Biochemist: The target is a bacterial addiction module toxin of the HicA family: MGRLAGFDYRTVSRRLKKFGFEFCWQAAGSHEIWFCRKSGRYTTIPNHPGDLPEGTLRAILKQAGISPDEFLKK

The starting design is an antibody Fv: VH: QITLKESGPTLVKPTQTLTLTCTVSGFSLADYVVHWIRQPPGKALEWLGVIFSDGVVSYNAAFMSRLTITKDNSKNQVVLTMNNMDPVDTATYYCARAGPRIFTFGYWGQGTLVTVSS VL: DIQMTQSPSSLSASVGDRVTITCKASQDIEDVLAWYQQKPGKAPKLLIYDASNRYTGVPDRFSGSGYGTDFTFTISSLQPEDIATYFCQQYYKNTITFGQGTKLEIK

Backbone model:
Amino acid sequence: MGRLAGFDYRTVSRRLKKFGFEFCWQAAGSHEIWFCRKSGRYTTIPNHPGDLPEGTLRAILKQAGISPDEFLKK
Amino acid sequence: QITLKESGPTLVKPTQTLTLTCTVSGFSLADYVVHWIRQPPGKALEWLGVIFSDGVVSYNAAFMSRLTITKDNSKNQVVLTMNNMDPVDTATYYCARAGPRIFTFGYWGQGTLVTVSS
Amino acid sequence: DIQMTQSPSSLSASVGDRVTITCKASQDIEDVLAWYQQKPGKAPKLLIYDASNRYTGVPDRFSGSGYGTDFTFTISSLQPEDIATYFCQQYYKNTITFGQGTKLEIK
């Protein structure tokens, strides 16, 4: 189990808020668009019960412009 | 140097399916969202839907039962498919890239008029 | 469903005049509003976003203000090339609607 395992939607969304991301738009398949006004970046977060797959969280962070190291410090 | 161009049929019969292709240049579909918007003659613009850079879609509720948006990043193409066309769907159809906000439209294609006529 | 109502529907003004167009939202949309210019037969151009931020390359004579439900778009000194239809767009909370437009003519 890698460094990005064990994070659910609530934890991921709460940490992204500390990076300036806010909920912006509800998309298909329970996907939420989160946007940071300061950076102009967005990312897509699935709102499902349970932990996000590590690959999914990695993609969320890459799109948000947040390194795994930065994310894990929050 | 950022361009978008809509292509496809200009005349469609009622009940037929419309397929329009937006070909983009000067930016990557992996990085930017593309919207479809239409304007009936002499009327306000209507937002149809968006495809996000990761392929997730969101559609206007008024059209979602008839509407599919797909893309091919390697071909620089975004495709709109709209089923069961009706004369009220006659409009100029635009594709647009997001501007400084995801849901503002900073770059537009020239538009293509689609006439739906029996 | 958020309705956008513009005033006036059309307007005539002279070169050099200050022009004001308003847009009213049927509910609070904060500052989540954009303004566009559209000339006949052409695609719209984005002028203002987030109610008051000028988009890149837009001349200083164009400005916007407002918060909540009432928004104002202003051309400080009308130029001949400003003949167009102007319209607002809200993009608040999962919906996008456009105003019906204001046709601006010189004279």

How does it sit on the toxin?

Structural biologist: Mostly against the target's strands. I label binder residues HC for heavy chain or LC for light chain, numbered sequentially along each, and unlabelled residues are the target's. HC W47, HC S58, HC F103, LC N94 and LC I96 gather around target W25, while all three HC loops reach target Y42. LC D31 and LC D50 form salt bridges with target R37. All the structures and binding effects here come from computation, not measurement.

Biochemist: Does the design with V to I at HC position 33 bind less well than the start?

Structural biologist: No, it is predicted to bind better, and becomes the running best. Both side chains rest against target Y42 from CDR-H1. Isoleucine's extra carbon may fill the space beside the ring more snugly, though the contacts themselves show no difference.

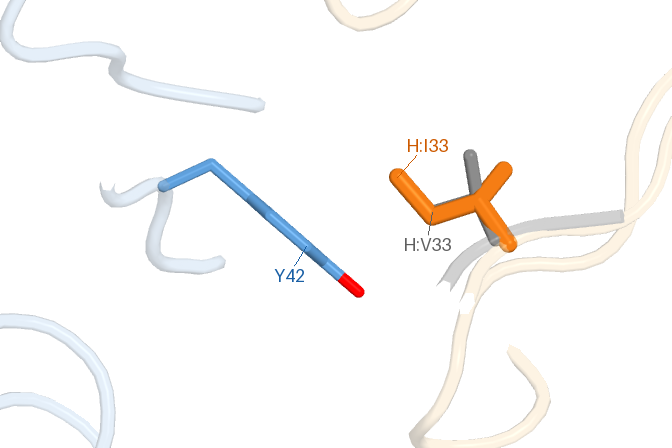
V to I at HC position 33 beside target Y42, with the old side chain gray, the new one orange and the target blue. The close-ups each come from a single predicted structure, whose polar contacts are dashed; a bond that most other predictions lack is treated as absent in the text.

Biochemist: Is N to I at LC position 94 an improvement on the running best?

Structural biologist: No, the prediction is a large step backward. This CDR-L3 asparagine touches target W25 and Q26 and hydrogen-bonds to the Q26 backbone. With isoleucine, the antibody cannot be placed reliably, perhaps because a branched, nonpolar side chain is a poor neighbour for that polar backbone.

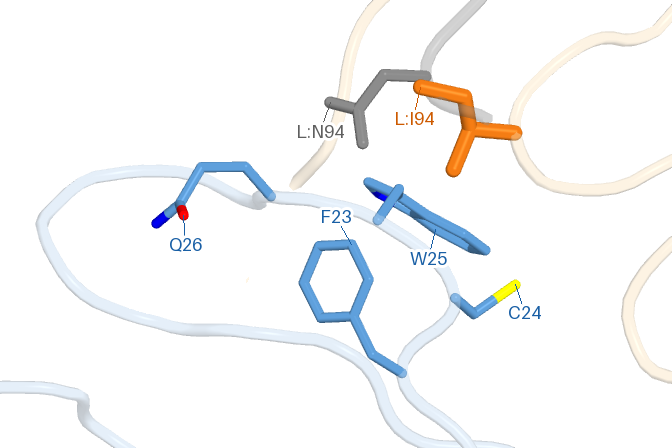
N to I at LC position 94, with target F23, C24, W25 and Q26.

Biochemist: Take F to N at HC position 52 with F to L at HC position 103. Is it true that this binds more poorly?

Structural biologist: Yes, far more poorly in the prediction, with no trustworthy arrangement of the complex. HC F52 normally covers target I33 and Y42, and HC F103 meets W25. Reduced hydrophobic packing is a plausible cause, but the two mutations cannot be judged separately.

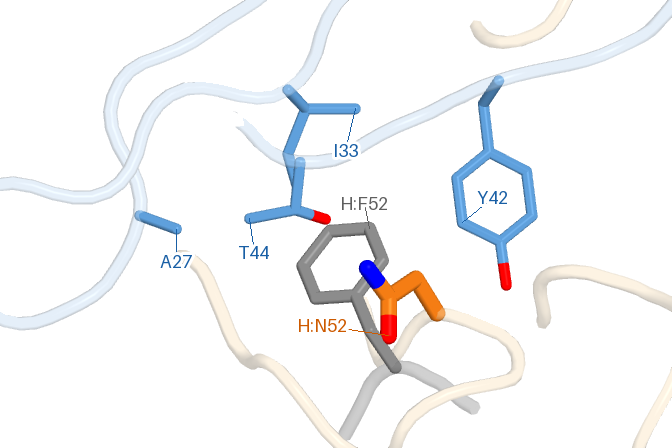
F to N at HC position 52, with target A27, I33, Y42 and T44.

Biochemist: What do S to Y at HC position 58 and R to F at HC position 101 do to complex formation?

Structural biologist: It is predicted to be strongly disfavoured, and the binding geometry becomes uncertain. The serine hydrogen-bonds to target W25 and tucks against W25 and A27, where tyrosine may not fit. The arginine lies on F35, near the like-charged R37. Any benefit from removing that repulsion fails to rescue the pair.

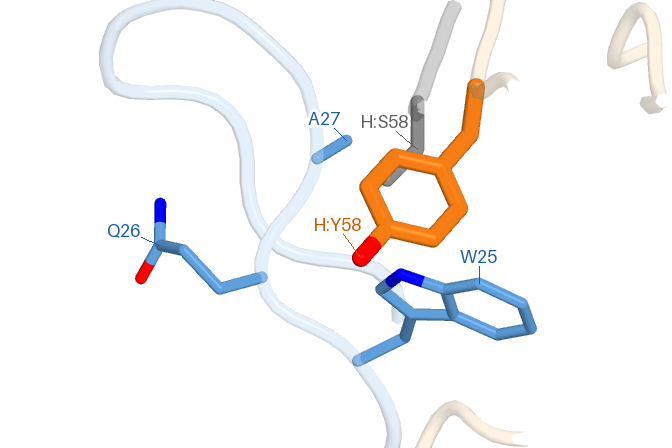
S to Y at HC position 58, with target W25, Q26 and A27.

Biochemist: Does the design with F to Y at HC position 52 bind less well than the running best?

Structural biologist: Yes, less well, as modelled. The ring still meets target I33 and Y42, but HC S58 loses its packing against A27, and LC N94 against Q26. Accommodating the added hydroxyl may nudge the rest of the interface out of place.

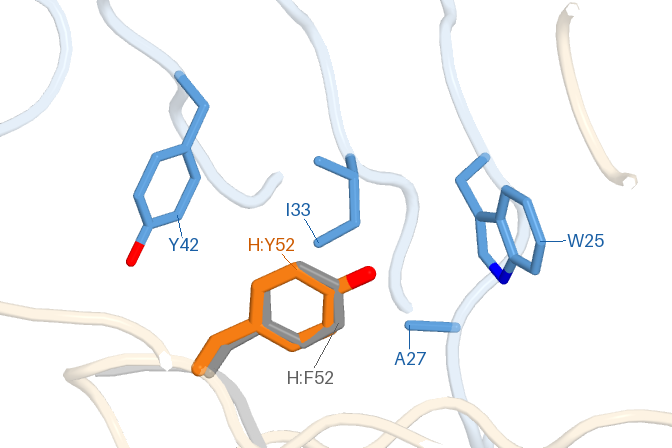
F to Y at HC position 52, with target W25, A27, I33 and Y42.

Biochemist: Would I to E at HC position 102 be an improvement?

Structural biologist: No, it is a large predicted setback. This CDR-H3 isoleucine lies against target F35 and Y42, and the glutamate design has no dependable binding mode. Burying a carboxylate against those rings would probably cost it its hydration with little in return.

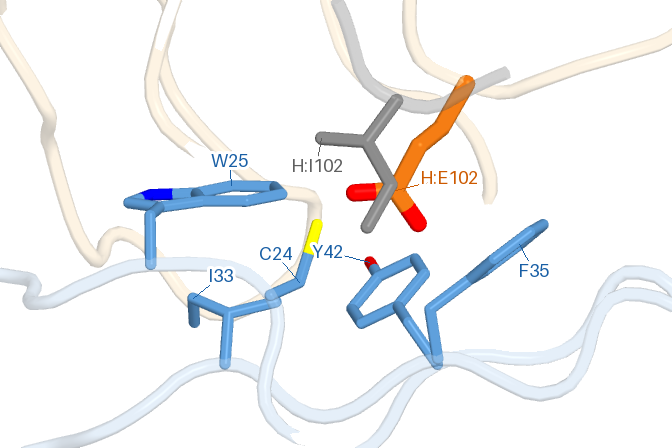
I to E at HC position 102, with target C24, W25, I33, F35 and Y42.

Biochemist: Is it true that S to N at HC position 53 weakens binding?

Structural biologist: Yes, the computed binding is weaker. Serine hydrogen-bonds to target Y42, including through backbone. Asparagine touches Y42 and bonds to both Y42 and Q63, but the backbone bond disappears. I infer that the close approach a small residue allows is worth more than the added contacts.

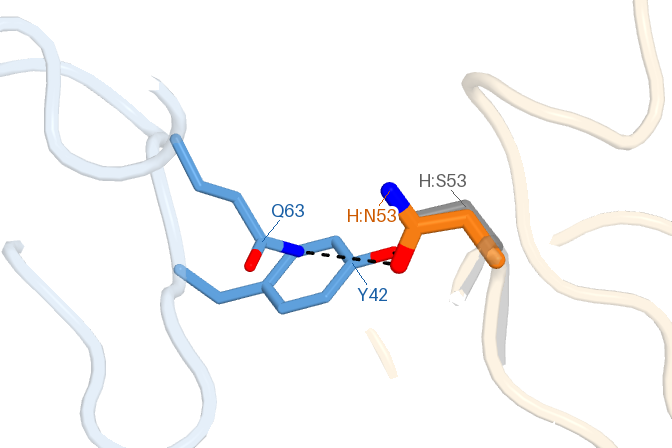
S to N at HC position 53, with target Y42 and Q63.

Biochemist: How does complex formation respond to V to F at HC position 57 with F to M at HC position 103?

Structural biologist: It is predicted to be favoured, so both mutations join the running best. HC F57 keeps valine's backbone-to-backbone hydrogen bond with target A28 and adds packing there. HC M103 takes over the contact with W25, and neighbouring HC I102 now also reaches target C24 and I33. The new ring, the more flexible methionine or both could be responsible.

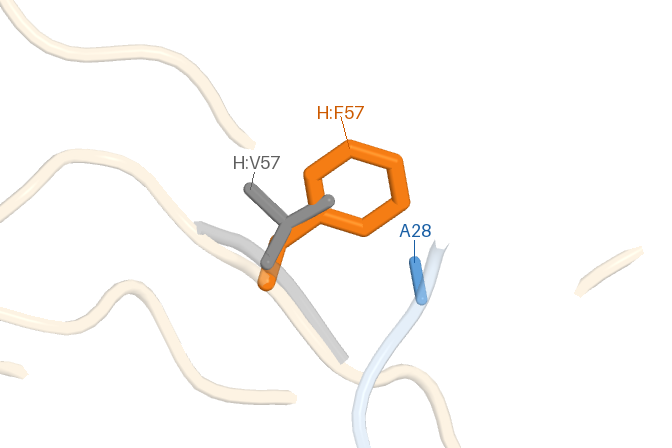
V to F at HC position 57, with target A28.

Biochemist: With I to P at HC position 102, does the antibody bind less well?

Structural biologist: No, it is predicted to bind better, and the proline is carried forward. It keeps target C24, F35 and Y42 while giving up target I33. LC N94 largely lets go of W25 and Q26, while LC K93 gains packing against F23 and a backbone-to-backbone hydrogen bond with Q26. Proline may stiffen CDR-H3 in a useful shape while keeping this patch nonpolar.

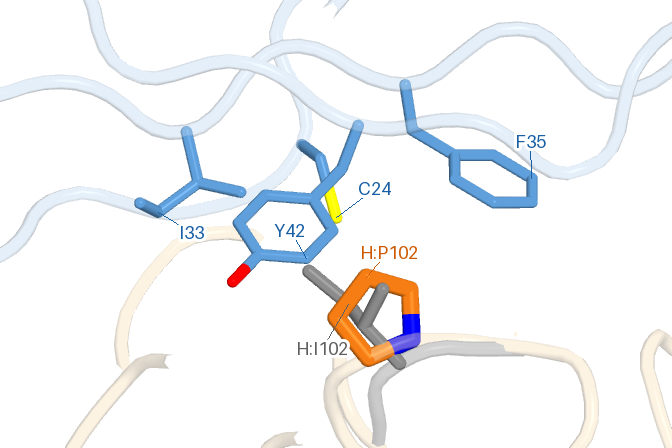
I to P at HC position 102, with target C24, I33, F35 and Y42.

Biochemist: Is S to M at HC position 58 with N to M at LC position 94 an improvement?

Structural biologist: No, it is a large step backward in the prediction, and no convincing complex emerges. HC S58 hydrogen-bonds to target W25 and touches A27, whereas LC N94 now only grazes W25 and Q26. That makes me suspect the loss of the small serine, but this design does not isolate it.

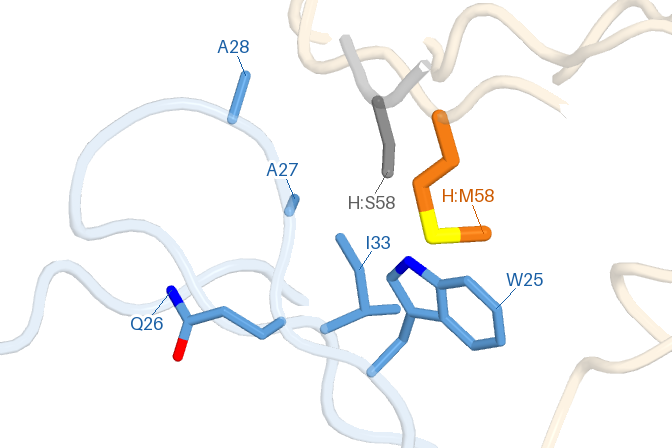
S to M at HC position 58, with target W25, Q26, A27, A28 and I33.

Biochemist: Consider F to P at HC position 57 with Y to F at LC position 91. Is binding poorer?

Structural biologist: Yes, it is expected to be much poorer. Proline keeps both the bond and the packing with target A28, but CDR-H2 contacts rearrange. Packing against W25 and A27 grows, while HC F52 leaves Y42, HC S53 loses its backbone bond to Y42, and HC D54 its bond to T44. LC Y91 only brushes W25, and its replacement makes no consistent contact. Proline may distort the loop, though either mutation could contribute.

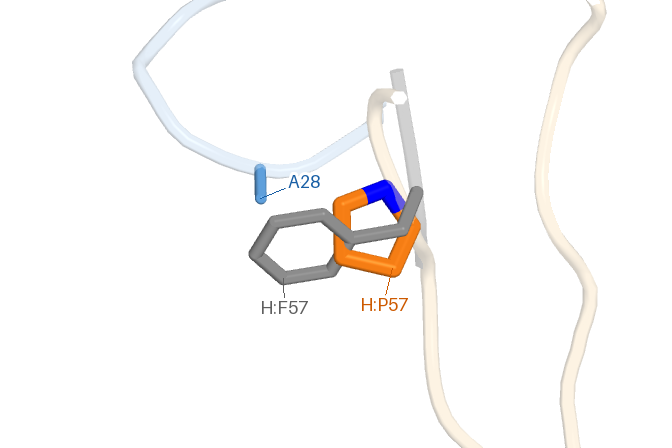
F to P at HC position 57, with target A28.

Biochemist: What is the outcome of I to V at HC position 33 with M to F at HC position 103?

Structural biologist: Complex formation is predicted to be strongly disfavoured. Both are returns to starting residues: valine still meets target Y42, and phenylalanine touches C24 as well as W25. Despite some gains elsewhere, HC P102 loses C24, and LC K93 loses F23 and Q26. Valine is already the weaker option in the single comparison, and phenylalanine may also compete with the proline for C24.

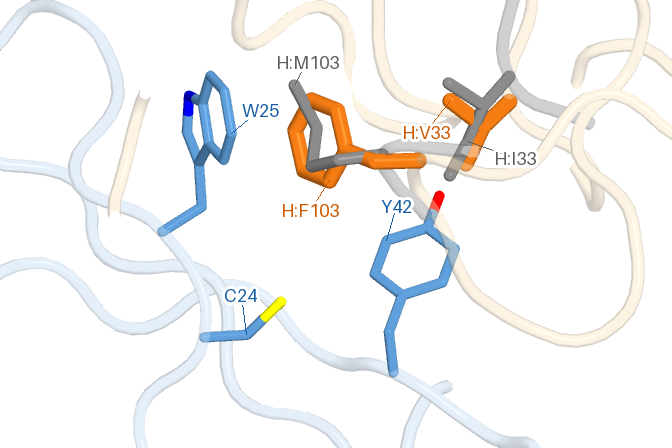
M to F at HC position 103 and I to V at HC position 33, with target C24, W25 and Y42.

Biochemist: Does the design with D to N at HC position 54 and D to Y at LC position 50 bind less well?

Structural biologist: Yes, modelled binding falls. HC N54 preserves the hydrogen bond to target T44, while LC Y50, in CDR-L2, trades the salt bridge with R37 for packing against F35 and R37. LC N94 also regains its contacts as LC K93 loses its own. The missing charge pair is a plausible cause, though the mutations come together.

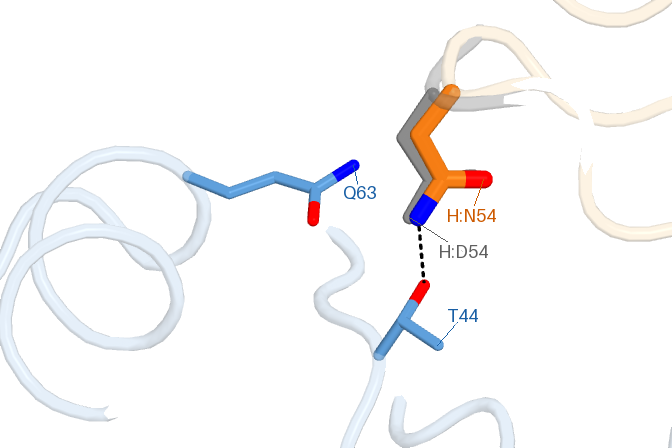
D to N at HC position 54, with target T44 and Q63.

Biochemist: Does F to M at HC position 52 improve on the running best?

Structural biologist: No, it is a predicted step backward. Methionine still touches target I33 and Y42, and HC V56 gains T44, but HC S53 exchanges its backbone bond to Y42 for a bond to Q63. A flat, rigid ring may brace this loop better than a flexible chain.

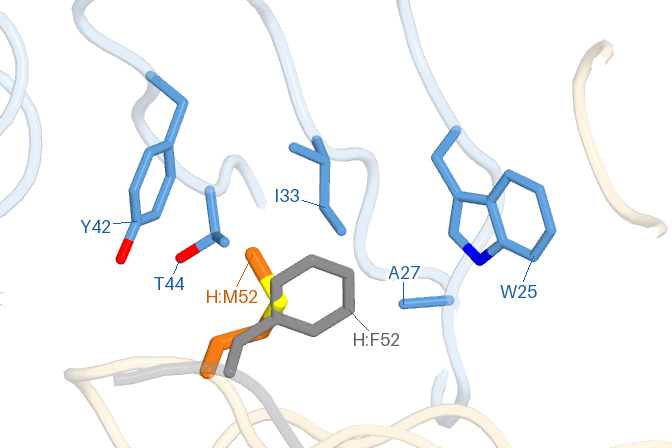
F to M at HC position 52, with target W25, A27, I33, Y42 and T44.

Biochemist: Take S to W at HC position 53 with Y to V at LC position 91. Is it true that this binds more poorly?

Structural biologist: Yes, by a wide predicted margin. Tryptophan spreads over target Y42, T43, T44 and Q63, and valine makes firmer contact with W25. However, serine's hydrogen bonds to Y42 vanish, HC F52 comes off Y42, and LC K93 gives way to LC N94. The added surface apparently cannot make up for those losses, though each mutation's share is unknown.

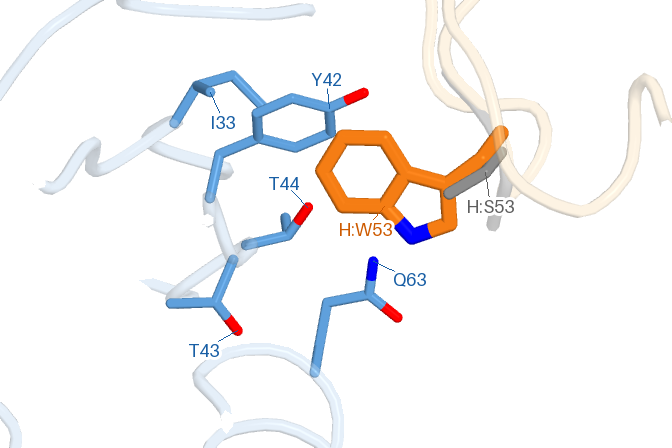
S to W at HC position 53, with target I33, Y42, T43, T44 and Q63.

Biochemist: What does I to A at LC position 96 do to complex formation?

Structural biologist: It is predicted to be strongly disfavoured. Isoleucine presses against target W25, whereas alanine holds no lasting contact, and the antibody shifts. HC V50, HC F52 and HC S58 move against W25, while HC P102 loses Y42 and LC D50 its salt bridge with R37. The isoleucine's bulk seems to help set the whole orientation.

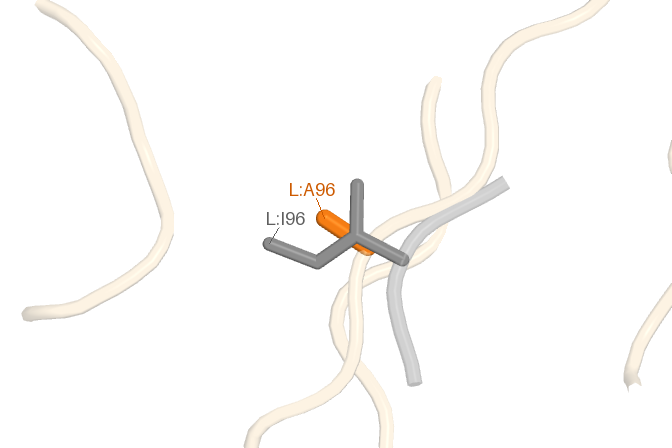
I to A at LC position 96, with the old binder laid onto the new pose and no target residue close enough to draw.

Biochemist: Does the design with N to D at LC position 94 bind less well?

Structural biologist: No, about as well in the prediction, so the running best keeps asparagine. Both residues only skim target W25 and Q26, which suggests that a polar side chain of similar size is tolerated even when charged.

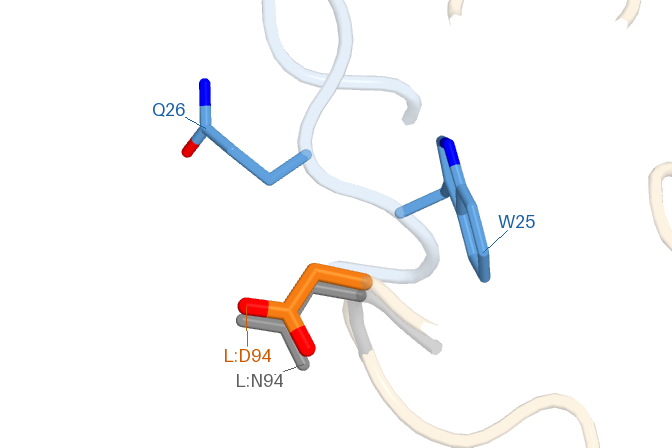
N to D at LC position 94, with target W25 and Q26.

Biochemist: Which design ranks highest overall?

Structural biologist: The one carrying HC I33, HC F57, HC P102 and HC M103. It is predicted to bind far better than the start, with a confidently modelled interface. Its sequence is: VH: QITLKESGPTLVKPTQTLTLTCTVSGFSLADYIVHWIRQPPGKALEWLGVIFSDGVFSYNAAFMSRLTITKDNSKNQVVLTMNNMDPVDTATYYCARAGPRPMTFGYWGQGTLVTVSS VL: DIQMTQSPSSLSASVGDRVTITCKASQDIEDVLAWYQQKPGKAPKLLIYDASNRYTGVPDRFSGSGYGTDFTFTISSLQPEDIATYFCQQYYKNTITFGQGTKLEIK

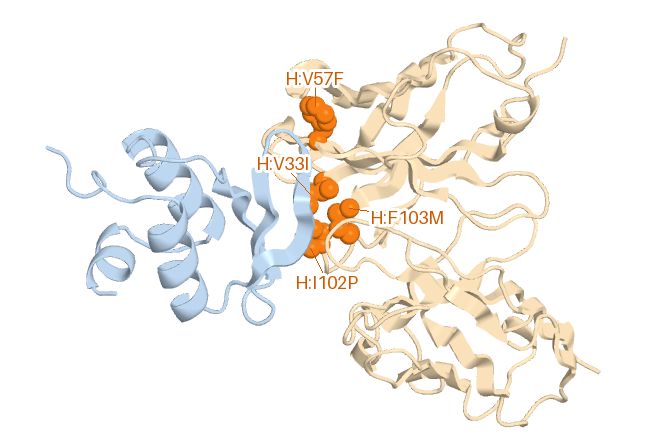
The whole final complex, with the target pale blue, the binder pale orange and the side chains that differ from the start as orange spheres.

Biochemist: So what does this target want from a binder?

Structural biologist: The predictions favour well-fitted nonpolar side chains around its aromatic residues. HC I33 and HC F52 cover target Y42, HC P102 spans C24, F35 and Y42, and HC W47, HC M103 and LC I96 surround W25. HC F57 adds packing at A28, although its benefit appears only together with HC M103.

They also favour keeping the polar contacts: small serines at HC positions 53 and 58 bonding to target Y42 and W25, HC D54 bonding to T44, backbone pairing from HC F57 to A28 and LC K93 to Q26, and aspartates at LC positions 31 and 50 facing R37. LC position 94 accepts asparagine or aspartate.

They argue against glutamate at HC position 102, tyrosine or methionine at HC position 52, a larger residue at HC position 53, isoleucine at LC position 94 and alanine at LC position 96. Bulk at HC position 58, proline at HC position 57 and loss of the charge at LC position 50 also look risky, though that evidence comes only from paired mutations.